Biochemist: The target is a DUF4232 domain-containing protein from Streptomyces: MNYMVLEVNNHAGVDCNMPGFPRLRFDDAQAATPVYEDSKPQAVVTLAPGETAYAAIRTSSADGSGQNGYKATSLEVFLEGSDDSKSVELPGGSVYIDENAQVTYWQSDLSNALD

The starting nanobody, numbered sequentially, is: QVQLVESGGGLVQAGGSLRLSCAASGNDFRILRGGWYRQTPGSQRELVATITFTEKNPAGNTNYVDSVKGRFTISGDNAKNTVYLQMSSLKPEDTAVYYCNLIVYERLIHQINEYWGQGTQVTVSS

Predicted structure:
Amino acid sequence: MNYMVLEVNNHAGVDCNMPGFPRLRFDDAQAATPVYEDSKPQAVVTLAPGETAYAAIRTSSADGSGQNGYKATSLEVFLEGSDDSKSVELPGGSVYIDENAQVTYWQSDLSNALD
Amino acid sequence: QVQLVESGGGLVQAGGSLRLSCAASGNDFRILRGGWYRQTPGSQRELVATITFTEKNPAGNTNYVDSVKGRFTISGDNAKNTVYLQMSSLKPEDTAVYYCNLIVYERLIHQINEYWGQGTQVTVSS
């Protein structure tokens, strides 16, 4: 498996914009996971109350060509314009990640992450 | 986990029709994309058709390799978690093992996973 999914639900009573993409830090990585630029939506995703936004994380290359892979045991997620982070539990406690890892922009429809 | 059951293959005369089915079962998942691939001995598995389900088009956005356009139709029934390939005007060169491919979101584990069927033989006699 080489895709993880982040969900963010709008629990507020008003619309919420989800610009950009989540900034990810696996373990102590110095640089955030690069964005997959072709995933940029045509318009900023807006969530009505109760709606969910998605980001997909490719943790390694699908063809196995990635270099310098390792098992990460932690993930921190930063939202656009915030220095505050949230720790995210990794399925199974760890995930294999390599230098080709990428994250999508926030999507209203997860199928858009497939291309 | 998601399980696939393929059906509908077999032997048919040229010009005939077959309908392949790929039914998925499991807990709390949804199909994002379905596809059919085919393979002849000594060759790599090749794409035949895909269908991608979106909120704007829940019936699915379809794509076909040129050699089957106008003869094959991929479709899906989201209520039954099933993807179909209707094959018409079959030719001997369509003879192959056909494989279902599903890309699904398994919500309970927050993962997109890919599943393949075991393959079903389609043989078109002249």

Structural biologist: Every structure and binding outcome here is computed rather than measured.

Biochemist: If the nanobody variant T52→N/Q111→K were made, would it lose its grip?

Structural biologist: No, its predicted grip stays about the same. In CDR2, N52 gives up threonine's faint contact with target S111. In CDR3, K111 rests against target P91, which glutamine only grazes. The starting design remains the parent.

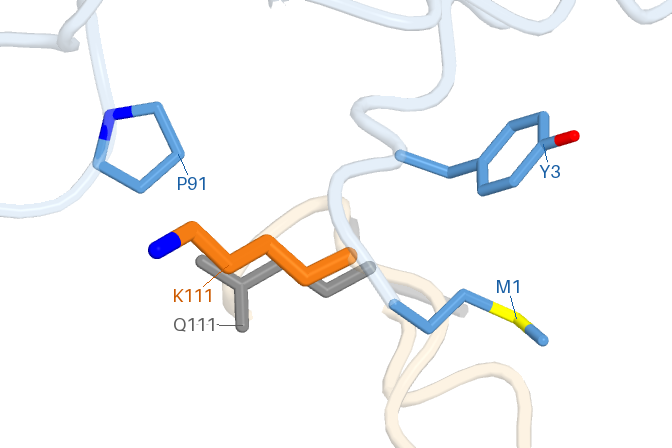
Q111→K is shown near target M1, Y3 and P91, with the old side chain gray, the new one orange and target residues blue. Dashes in these pictures mark polar contacts in a single prediction; only those that persist from model to model count as bonds in the text.

Biochemist: Is the effect of T52→K/H110→G on affinity positive, negative or null?

Structural biologist: Positive, as predicted. Where threonine only brushes target S111, K52 packs against it, hydrogen-bonds to target N112 and forms a salt bridge with target D115. In CDR3, G110 keeps histidine's backbone hydrogen bond to target V5. Lysine's reach and charge plausibly help, though the replacements aren't separated. This becomes the parent.

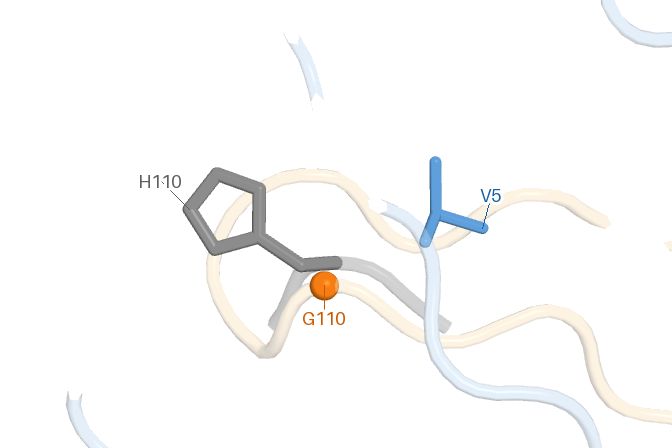
H110→G is shown beside target V5.

Biochemist: Does Y105→K/I112→N lose affinity?

Structural biologist: Yes, predicted affinity falls sharply, with no reliable binding pose. In the parent's CDR3, Y105 lies against target V5 and L110 and hydrogen-bonds to target E7, while I112 contacts target Y3, V5, L110 and L114. Charged or polar replacements probably suit this greasy patch poorly.

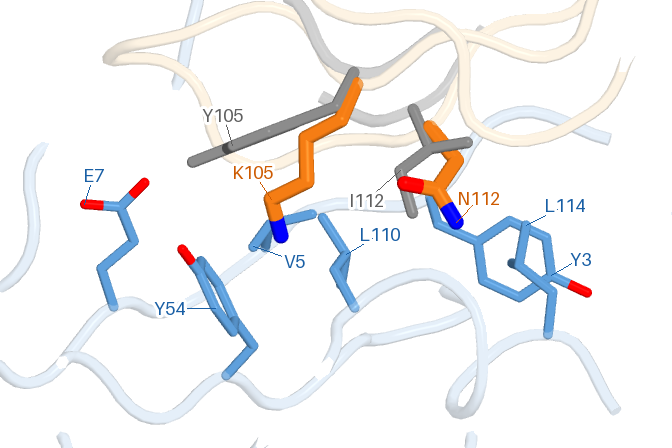
Y105→K/I112→N is overlaid on the parent's pose near target Y3, V5, E7 and L110.

Biochemist: Can I order L32→M/Y105→F without worrying about losing binding?

Structural biologist: No, binding is expected to drop steeply, and the variant can't be placed confidently. The parent's L32, in CDR1, touches target L110. Methionine is more flexible, and phenylalanine lacks the hydroxyl that binder Y105 offers target E7. Either change could be responsible.

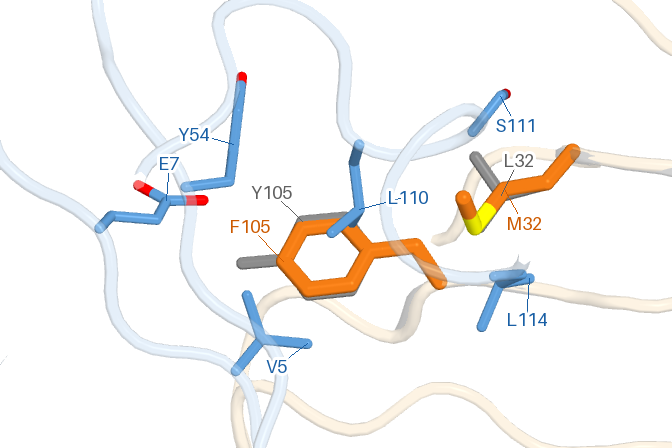
L32→M/Y105→F is overlaid on the parent's pose near target V5, E7 and L110.

Biochemist: Should I prioritize R30→P/N113→F?

Structural biologist: No, modelled binding is far weaker. In CDR1, P30 loses arginine's glancing contacts with target Y54 and L110. In CDR3, F113 reaches target M1, where asparagine has no steady partner. These contacts don't explain the drop, though proline might distort its loop.

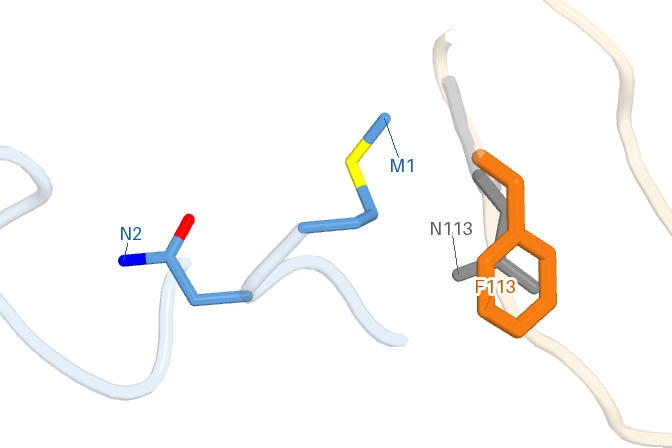
N113→F is shown near target M1 and N2.

Biochemist: Would R33→E/E114→I loosen the grip?

Structural biologist: Yes, the predicted grip loosens greatly. In CDR1, E33 still touches target L114 but loses arginine's salt bridge to target D115 and hydrogen bond to target S111's backbone. In CDR3, I114 loses glutamate's contact with target M1. An acid near target D115 is plausibly repelled, though both replacements may contribute.

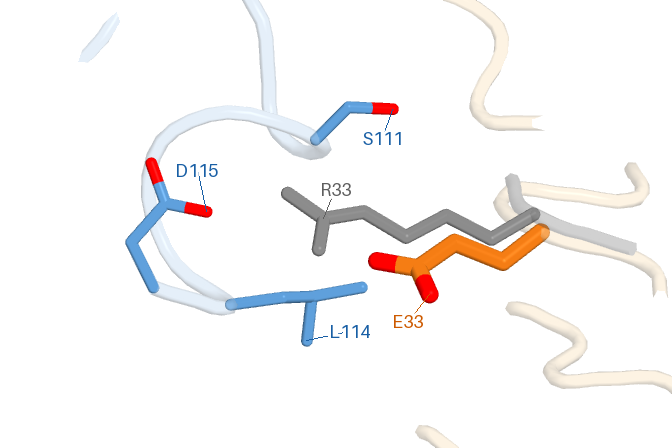
R33→E is shown near target S111, L114 and D115.

Biochemist: Is K52→G/F53→Y/I112→T positive, negative or null for affinity?

Structural biologist: Strongly negative in the prediction, with no dependable pose. Glycine cannot make lysine's salt bridge to target D115, and threonine offers the target's hydrophobic patch less than isoleucine does. The parent's F53, in CDR2, bonds to target S111 through its backbone, so tyrosine's role is unclear.

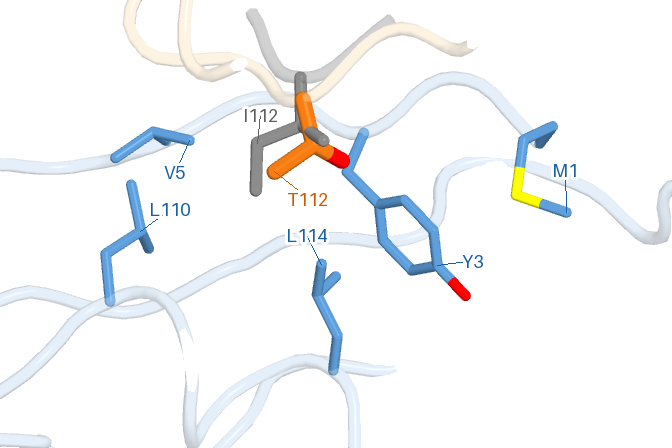
I112→T is overlaid on the parent's pose near target Y3, V5, L110 and L114.

Biochemist: Does K52→T/F53→P/G110→H lose affinity?

Structural biologist: Yes, much of the predicted affinity goes. Binder P53 and H110 keep the backbone bonds to target S111 and V5, respectively, but T52 merely skims that serine and loses lysine's links to target N112 and D115. That suggests lysine matters, although proline may also strain CDR2.

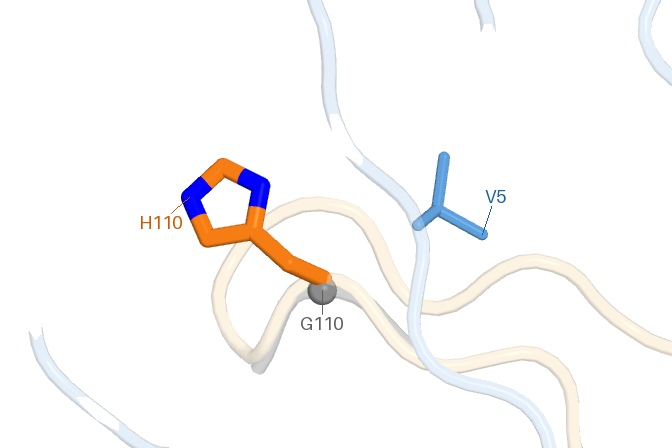
G110→H is shown beside target V5.

Biochemist: Could I order L32→M/G110→I and count on keeping binding?

Structural biologist: No, computed binding is far poorer, and no convincing pose emerges. The parent's L32 meets target L110, and its G110 pairs backbone to backbone with target V5. Branched isoleucine might hinder that pairing, but methionine is equally suspect, since it also appears in an earlier weakened variant.

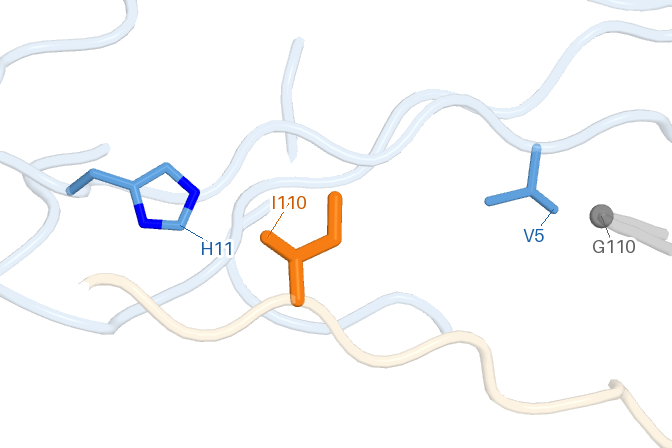
G110→I is overlaid on the parent's pose near target V5 and H11.

Biochemist: Does G110→V/I112→W deserve priority?

Structural biologist: No, predicted binding falls heavily, leaving the pose uncertain. The parent's G110 and I112 form backbone hydrogen bonds with V5 and Y3 on a target strand. Added bulk, especially tryptophan's, could disrupt that close fit.

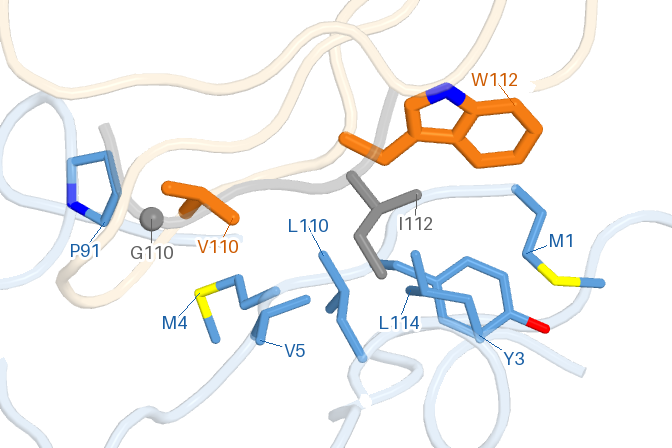
G110→V/I112→W is shown near target Y3, V5, L110 and L114.

Biochemist: If L32→W/F53→S were made, would it lose its grip?

Structural biologist: Yes, its modelled grip is far looser, without a trustworthy pose. The parent's L32 and F53 meet a target helix at L110 and S111, respectively. Tryptophan may crowd that helix, while serine may support CDR2 less well than phenylalanine.

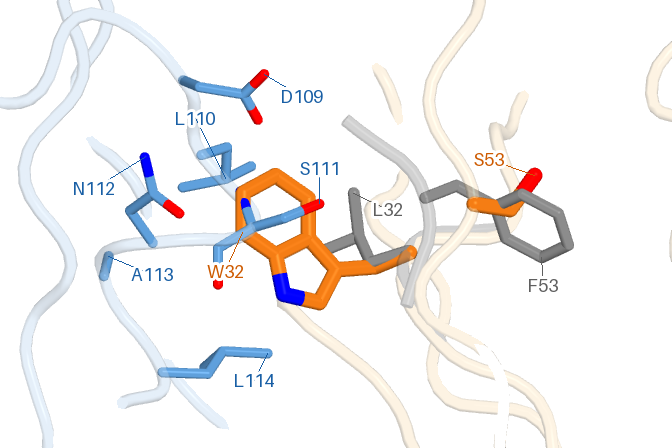
L32→W/F53→S is overlaid on the parent's pose near target L110, S111 and L114.

Biochemist: Is the effect of F53→M/I103→W positive, negative or null?

Structural biologist: Positive: predicted affinity rises. In CDR3, isoleucine scarcely reaches target M1 and L114, whereas W103 packs against target N2, Y3 and L114, perhaps filling spare space. Binder M53 keeps the backbone bond to target S111, and binder R30 gains a salt bridge to target D109 and a hydrogen bond to target S111. Both replacements enter the new parent, sharing the credit.

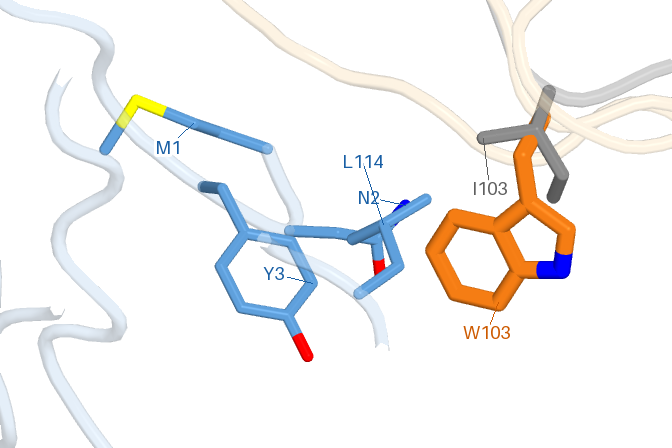
I103→W is shown near target M1, N2, Y3 and L114.

Biochemist: Does R33→F/T54→R lose affinity?

Structural biologist: No, predicted affinity is roughly preserved. Binder F33 keeps contact with target L114 but gives up arginine's bonds to target S111 and D115. In CDR2, R54 only grazes target D109, against which threonine packs. Binder R30 and M53 also lose their bonds to target S111. The contacts don't explain this tolerance, and the parent stays.

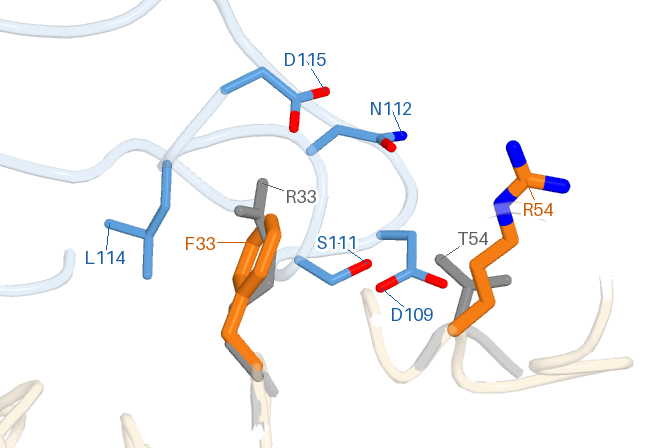
R33→F/T54→R is shown near target D109, S111, L114 and D115.

Biochemist: Can I order Y105→R/I112→L without risking binding?

Structural biologist: No, a large loss is expected, and the pose is unresolved. Arginine could in principle pair with target E7, but it removes the aromatic ring lying on target V5 and L110. Leucine stays hydrophobic but branches differently from isoleucine. Shape may matter at either position.

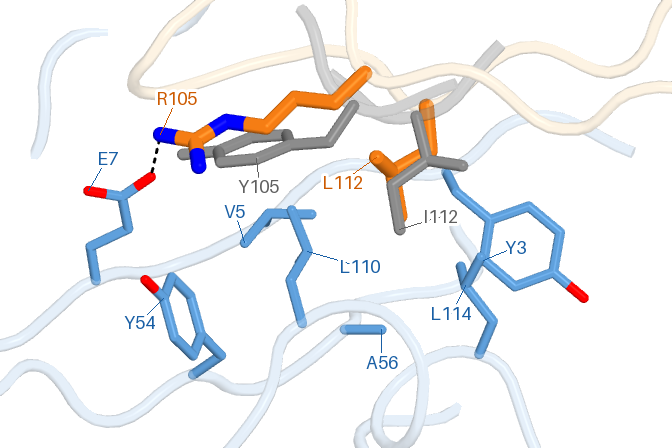
Y105→R/I112→L is shown near target Y3, V5, E7 and L110.

Biochemist: Should T54→Y/I112→F be high on my list?

Structural biologist: No, computed binding is much weaker, with no settled pose. Rings replace the threonine against target D109 and the isoleucine nestled between the target's strand and helix. Either might be too bulky.

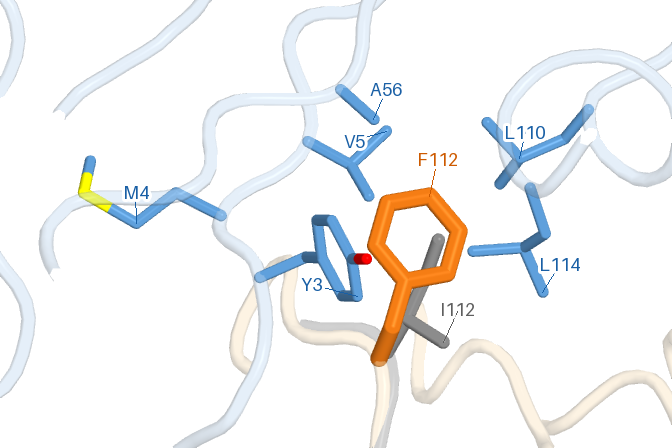
I112→F is overlaid on the parent's pose near target Y3, V5, L110 and L114.

Biochemist: Would R33→K/W103→Y/Q111→E lose its grip?

Structural biologist: No, the predicted grip tightens. Binder K33 and Y103 both stay against target L114. The lysine trades arginine's polar contacts for a hydrogen bond to target D115's backbone, and the tyrosine gives up target N2 and Y3. Binder E111 touches target P91 instead of M1, while binder K52 shifts its hydrogen bond from target N112 to target L114's backbone. No single contact clearly explains the gain. All three replacements join the parent.

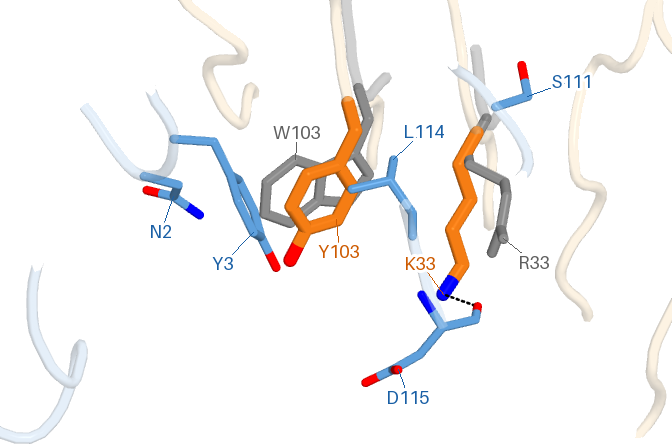
R33→K/W103→Y is shown near target N2, Y3, L114 and D115.

Biochemist: Is K52→T/E114→D positive, negative or null?

Structural biologist: Negative, with a large predicted loss. Binder T52 touches target S111 but lacks lysine's contacts with target L114 and D115, and binder K33 loses its bond to the latter. Neither acid at binder position 114 contacts the target steadily, so losing lysine is the likelier cause. The parent is kept.

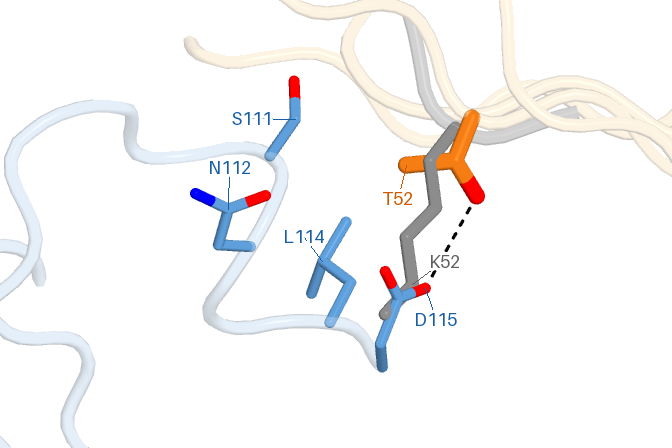
K52→T is shown near target S111, N112, L114 and D115.

Biochemist: Which design comes out best overall?

Structural biologist: The one carrying R33→K/T52→K/F53→M/I103→Y/H110→G/Q111→E, which has a confidently modelled interface and is predicted to bind far better than the start: QVQLVESGGGLVQAGGSLRLSCAASGNDFRILKGGWYRQTPGSQRELVATIKMTEKNPAGNTNYVDSVKGRFTISGDNAKNTVYLQMSSLKPEDTAVYYCNLYVYERLIGEINEYWGQGTQVTVSS

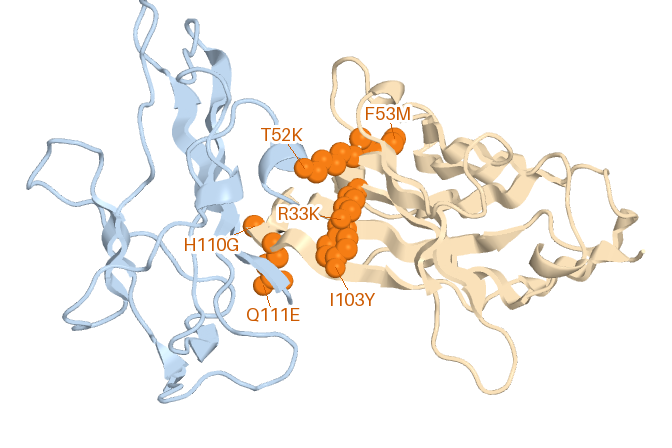
The whole final complex shows the target in pale blue and the binder in pale orange, with side chains that differ from the start as orange spheres.

Biochemist: What does this target want from a binder?

Structural biologist: The predictions favor a CDR3 whose backbone pairs with target Y3 and V5, here through binder I112 and G110. They favor isoleucine at 112 and tyrosine at 105 to cover the hydrophobic patch around target V5 and L110, plus an aromatic ring at 103 against target L114. Binder Y105 and R107 also engage target E7.

Along the target's stretch from D109 to D115, they favor leucine at binder position 32 and long, positive side chains at 30 and especially 52. Binder position 33 accepts arginine, lysine or phenylalanine, while 53 bonds through its backbone and accommodates phenylalanine or methionine.

They argue against an acid at binder position 33, proline at 30, branched residues at 110, shortening K52, or replacing L32, Y105 or I112, even conservatively. Because every variant combines replacements, each of these preferences remains an inference.